# Side-chain recognition between a minibinder and V-type ATP synthase subunit F

The target was V-type ATP synthase subunit F from Eubacteriales: MYKMAVVGDRESILIFKAFGADIFAVDEGETLQNKKLINRLASDGYALILVTEQVAKHLSDVLEHFSRDLLPAISIIPSVEGSFGLAEMMLKKNVERAVGMNIL

The starting design was a minibinder of 75 residues: SYEEALKRATEILLKAAAEIYQKVAAQGGSLSLALAARISVYEAILKALFTGRSGEARRLKAQLREDVREWRRQM

The site on the target included a helix bearing Ile15, Phe16 and Phe19, and strands bearing Met4, Leu48, Ala73, Ser75 and Ile77. It also took in the N-terminal residues Met1 to Lys3 and a stretch from Phe66 to Leu71, where a helix gave way to a loop.

All structures and binding effects described here were inferred by computation, not observed in experiments. Each variant carried one replacement and was compared with the working design, the highest-ranked sequence up to that point.

## The target's N-terminus and the Phe19 helix

Binder Ala44, in helix 2, was changed to Arg. The alanine had no assignable partners, because the starting design could not be placed reliably on the target. The variant ranked far higher and became the working design. Arg44 lay against target Met1 and Met4 and hydrogen-bonded to the backbone of target Tyr2, Phe19 and Gly20. Its long side chain, tipped with hydrogen-bond donors, probably fixed the binder's position by bridging separate segments of the target.

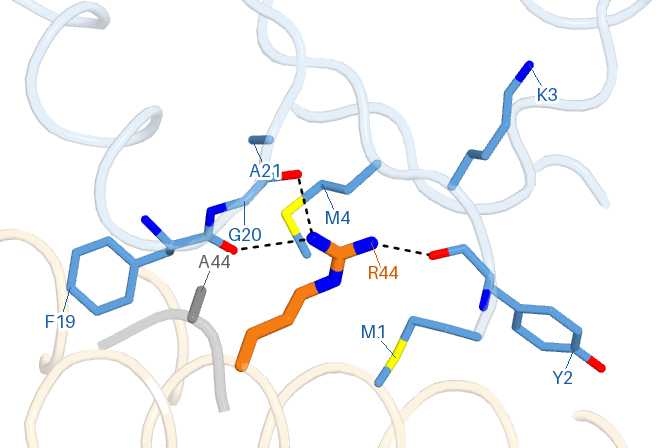
Binder Ala44 to Arg, with the old side chain in gray, the new one in orange, and target residues including Tyr2, Met4, Phe19 and Gly20 in blue. The close-ups each come from a single predicted structure, whose polar contacts are dashed; the description keeps to bonds found in a majority of the models.

In helix 1, binder Leu13, which had rested against target Met4, Phe16 and Phe19, was changed to Glu. Predicted affinity decreased sharply, and the replacement was dropped. The complex no longer had a well-defined arrangement, most likely because burying a carboxylate among nonpolar side chains is costly.

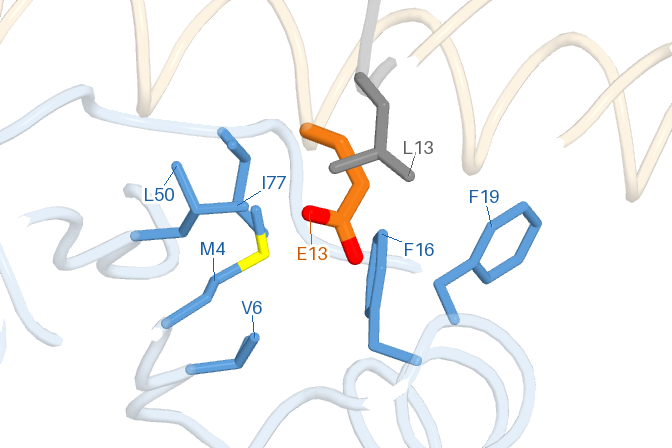
Binder Leu13 to Glu, with target Met4, Phe16 and Phe19.

The replacement Thr51 to Asp altered a binder loop residue with no lasting hold on the target. The ranking was essentially unchanged, so Thr51 stayed. Aspartate found no steady partner either, which may explain why its charge was tolerated.

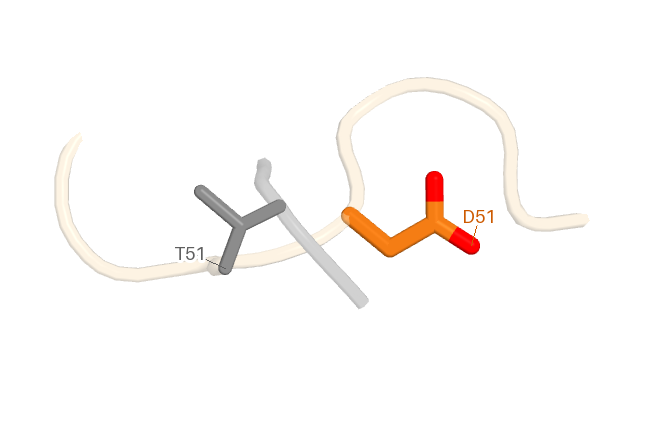
Binder Thr51 to Asp, with no target residue near enough to be drawn.

Binder Ala5, which touched target Ile15 from helix 1, was changed to Gln. The variant was a comparable predicted binder and was not retained. Glutamine kept the same contact, suggesting that this position had room for a longer, polar side chain.

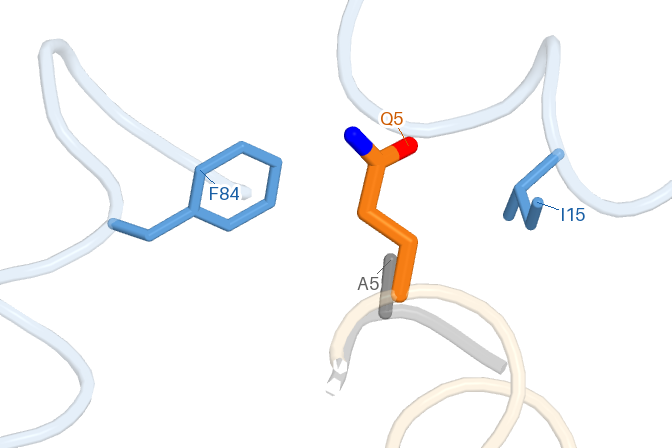
Binder Ala5 to Gln, with target Ile15 and Phe84.

One helical turn along, binder Ala9 sat against target Ile15, Phe16 and Phe19, and was changed to Leu. This variant was predicted to bind far more weakly and was set aside. No reliable placement on the target remained. Although leucine matched the nonpolar surroundings, it probably needed more space than the alanine methyl group had occupied and held the surfaces apart.

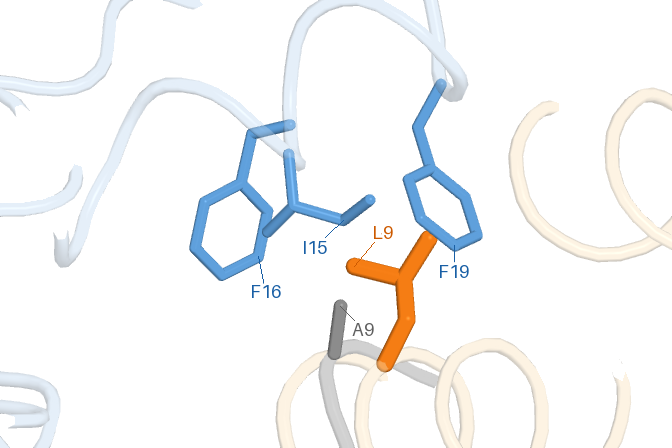
Binder Ala9 to Leu, with target Ile15, Phe16 and Phe19.

## Across the face, from target Leu48 to Ile15

Binder Ala37, in helix 2, only grazed target Tyr2 and Leu48. It too was changed to Leu. Predicted affinity increased greatly, and Leu37 joined Arg44 in the working design. The leucine nestled against target Tyr2, Leu48 and Leu71, while binder Gln27 gained a hydrogen bond to the backbone of target Ser67. The larger side chain apparently filled a hydrophobic gap. The same replacement had thus given opposite results at positions 9 and 37, plausibly because one alanine already fitted closely and the other fell short.

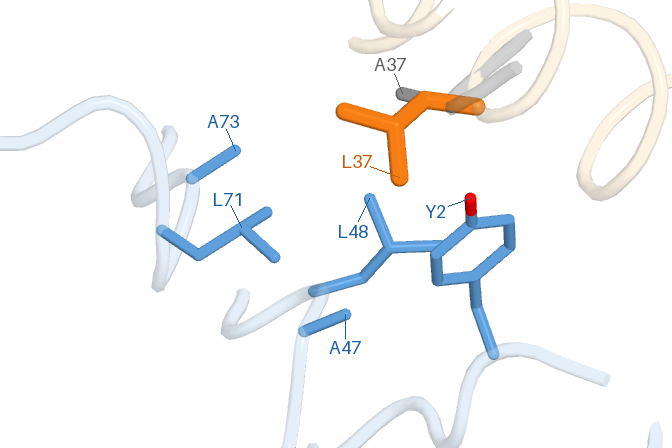
Binder Ala37 to Leu, with target Tyr2, Leu48 and Leu71.

The binder's own Tyr2, then in contact with target Ile15, Met89 and Lys93, was changed to Leu. The variant ranked about level with the working design, which kept its tyrosine. Leucine merely brushed target Ile15, so the wider contacts of the aromatic ring seemed to contribute little.

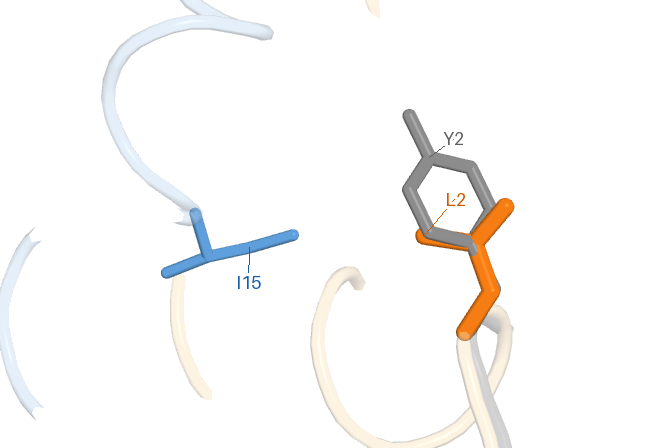
Binder Tyr2 to Leu, with target Ile15.

The replacement Leu6 to Val shortened a side chain in binder helix 1 that leaned on target Ile15 and Phe19. Predicted affinity hardly moved, and Leu6 stayed. Valine made only glancing contact with those residues, and binder Ile20 lost its contact with target Leu48. Some looseness near the start of the helix appeared to be tolerable.

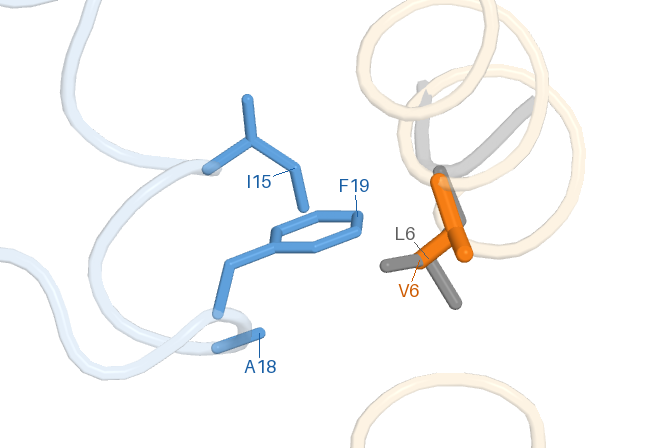
Binder Leu6 to Val, with target Ile15, Ala18 and Phe19.

Binder Arg44 was changed to Leu. In the working design, the arginine hydrogen-bonded to the backbone of target Tyr2, Phe19 and Gly20 and lay along target Met4 and Phe19. The variant was a much poorer predicted binder, and Arg44 was kept. Leucine touched target Met1 and Met4, but the hydrogen bonds were gone, and binder Leu33 and Ala36 lost contact with target Tyr2. Since both alanine and leucine ranked far below arginine, the position probably required reach and hydrogen bonding, for which nonpolar bulk was no substitute.

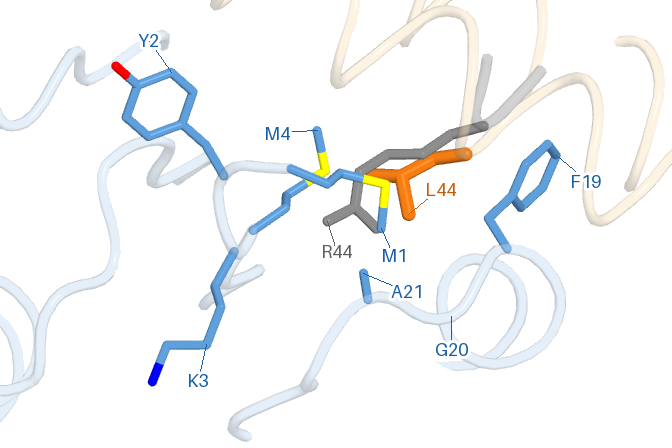
Binder Arg44 to Leu, with target Met1, Tyr2, Met4, Phe19 and Gly20.

## Around target Ser67, Ser75 and Tyr2

Late in helix 1, binder Gln27 hydrogen-bonded to the backbone of target Ser67 and touched target Leu70. Changing it to Lys left the ranking much as it was, and the replacement was not adopted. Lysine bonded to the backbone of target Ser67 and Asp69 and rested on Asp69 and Leu70, while binder Lys23 lost its packing against Ser67. The gains and the loss may have offset one another.

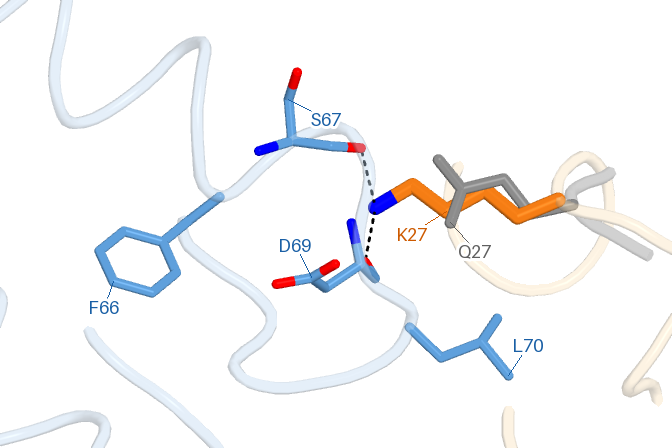
Binder Gln27 to Lys, with target Ser67, Asp69 and Leu70.

Binder Glu19, a helix 1 residue hydrogen-bonded to target Ser75, was changed to Tyr. The variant was predicted to bind about as tightly, so Glu19 remained. Tyrosine lay against Ser75 without the hydrogen bond, and binder Lys23 gained a bond to the backbone of target Asp69. The glutamate's polar contact therefore seemed replaceable.

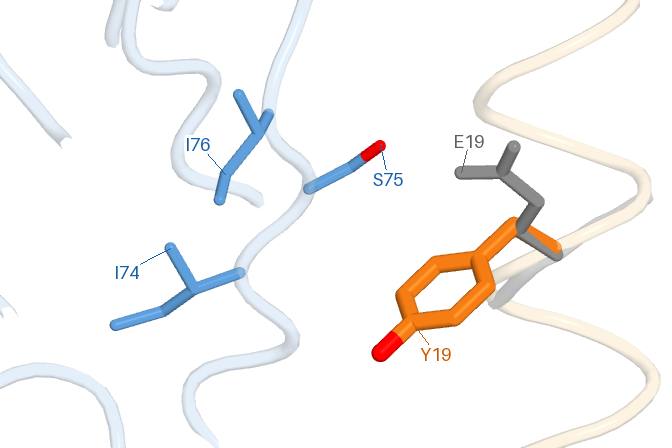
Binder Glu19 to Tyr, with target Ile74, Ser75 and Ile76.

In helix 2, binder Ser40, which abutted target Tyr2, was changed to Lys. The variant ranked lower and was discarded. Lysine still touched that tyrosine, but binder Ile20 lost contact with target Ser75. A long, charged side chain may have been awkward to accommodate here and shifted the neighboring packing.

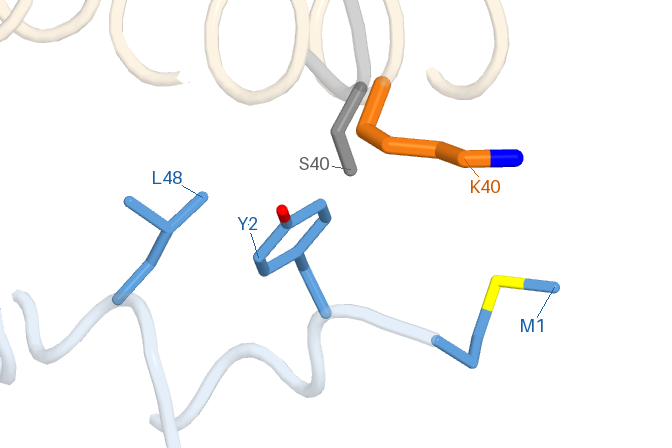
Binder Ser40 to Lys, with target Met1, Tyr2 and Leu48.

Binder Lys23, in helix 1, lay against target Ser67 and hydrogen-bonded to its backbone. When it was changed to Leu, predicted affinity decreased steeply, and the working design kept its lysine. The variant could not be positioned on the target with confidence. Leucine offers neither a charge nor a side-chain donor, and probably suited this polar stretch of backbone poorly, although the lost bond alone may not account for so large an effect.

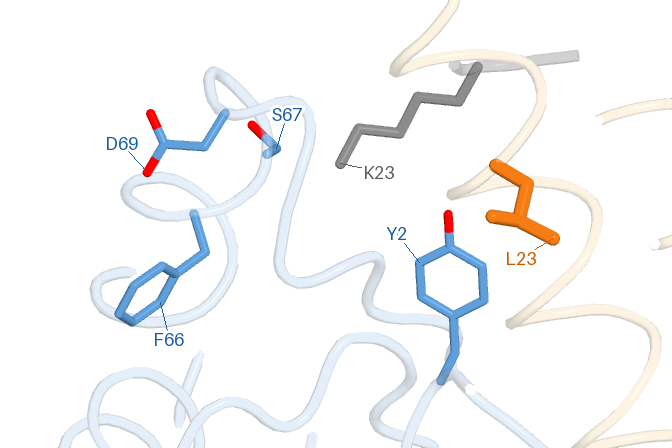
Binder Lys23 to Leu, with target Phe66, Ser67 and Asp69.

Binder Gln27, with its bond to the target Ser67 backbone and its contact with target Leu70, was also changed to His. No appreciable difference in rank followed, and glutamine stayed. Histidine bonded instead to the backbone of target Arg68 and touched Arg68 and Leu70. Glutamine, lysine and histidine all found backbone partners here, suggesting that the choice among these donors mattered little.

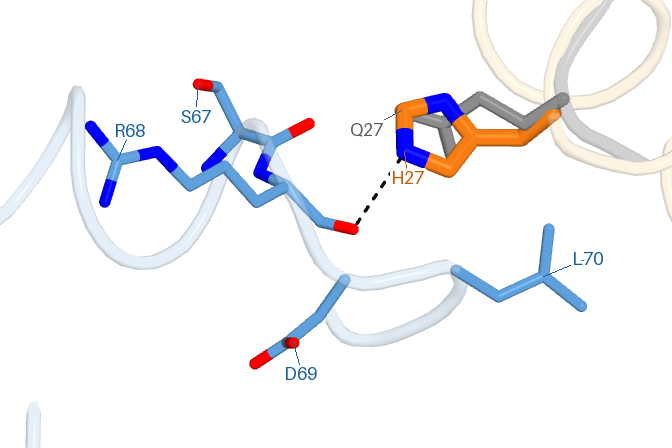
Binder Gln27 to His, with target Ser67, Arg68, Asp69 and Leu70.

## The rim of the interface and beyond

The replacement Ala5 to Ile placed a branched side chain where the binder's alanine had touched target Ile15. Predicted affinity was about the same, and the variant was not carried forward. Isoleucine kept that contact and also reached target Leu86. Together with the glutamine variant, this pointed to a permissive edge position where extra contact earned little.

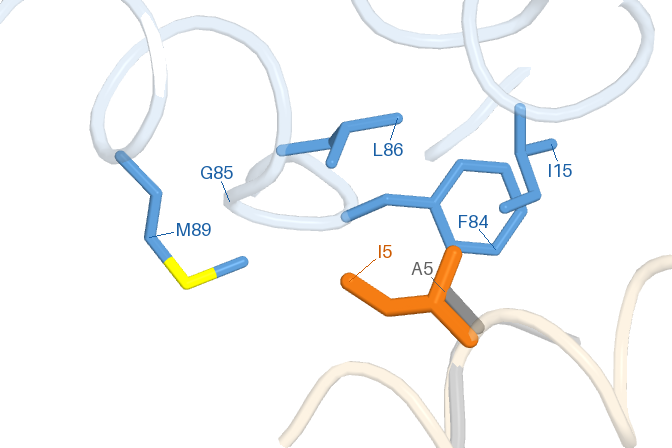
Binder Ala5 to Ile, with target Ile15, Phe84, Leu86 and Met89.

Binder Gly52, a loop residue without a persistent target contact, was changed to Asp. The variant was a far better predicted binder and became the working design. Aspartate made no persistent contact either, so the contacts did not explain the result. It may have restricted the loop's flexibility or altered local electrostatics. Added negative charge alone seemed an unlikely cause, because aspartate at position 51 had made no real difference.

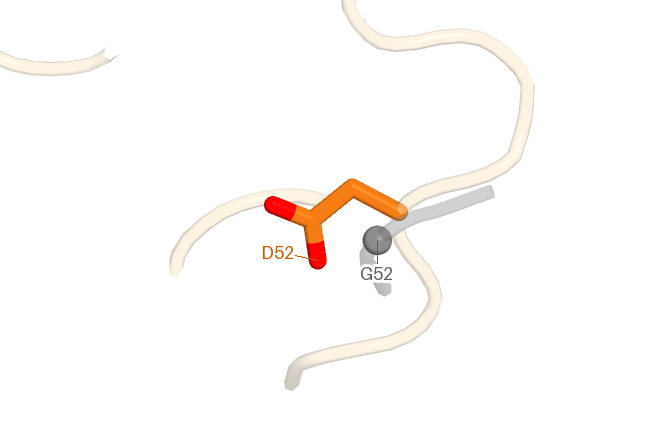
Binder Gly52 to Asp, with no target residue close enough to be shown.

Binder Ala25, a helix 1 residue without a persistent target contact, was changed to Arg. The variant was predicted to bind more weakly and was not kept. Arginine found no steady partner, but binder Gln27 gained a hydrogen bond to the backbone of target Arg68, and binder Leu33 lost contact with target Tyr2. An indirect shift in the binder's seating was possible, though these contacts left the cause uncertain.

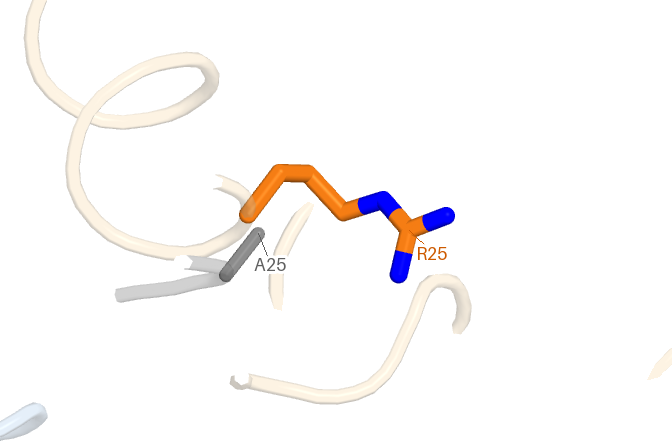
Binder Ala25 to Arg, with no target residue near enough to appear.

## The interface as a whole

The best design combined Ala37 to Leu, Ala44 to Arg and Gly52 to Asp: SYEEALKRATEILLKAAAEIYQKVAAQGGSLSLALALRISVYERILKALFTDRSGEARRLKAQLREDVREWRRQM

It ranked far higher than the starting design, and its interface was predicted with confidence.

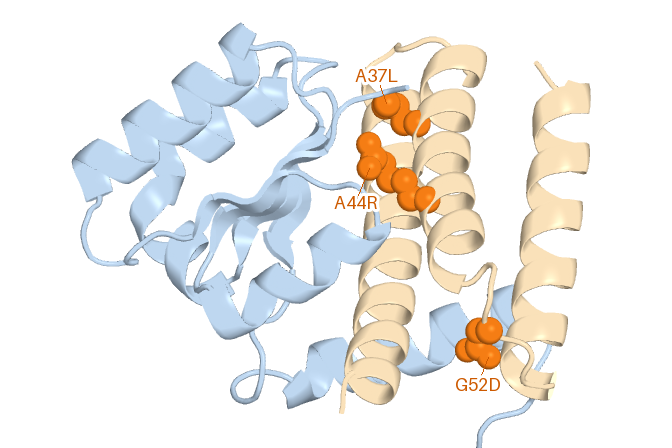
The whole final complex, with the target in pale blue, the binder in pale orange, and the replaced side chains Leu37, Arg44 and Asp52 as orange spheres.

The predictions favored a closely fitted hydrophobic core, supported by side chains that could hydrogen-bond to the target's backbone. Against target Phe16 and Phe19, they favored a small residue at binder position 9 and a larger nonpolar one at position 13. At position 37 they preferred leucine, long enough to meet target Tyr2, Leu48 and Leu71. Among polar residues, they favored arginine at position 44, linking the backbone of target Tyr2 to that of Phe19 and Gly20, and lysine at position 23 beside target Ser67. Aspartate was preferred to glycine at loop position 52, for reasons that remained unclear. Binder Ile12, Ile20, Leu33, Ile45 and Ala48 added nonpolar contacts in the model but were never varied.

Binder positions 2, 5, 6, 19, 27 and 51 tolerated the replacements tried. The choices to avoid, on these predictions, were added bulk at position 9, an acidic residue at 13, a nonpolar side chain at 23 or 44, and a long, positively charged one at 25 or 40.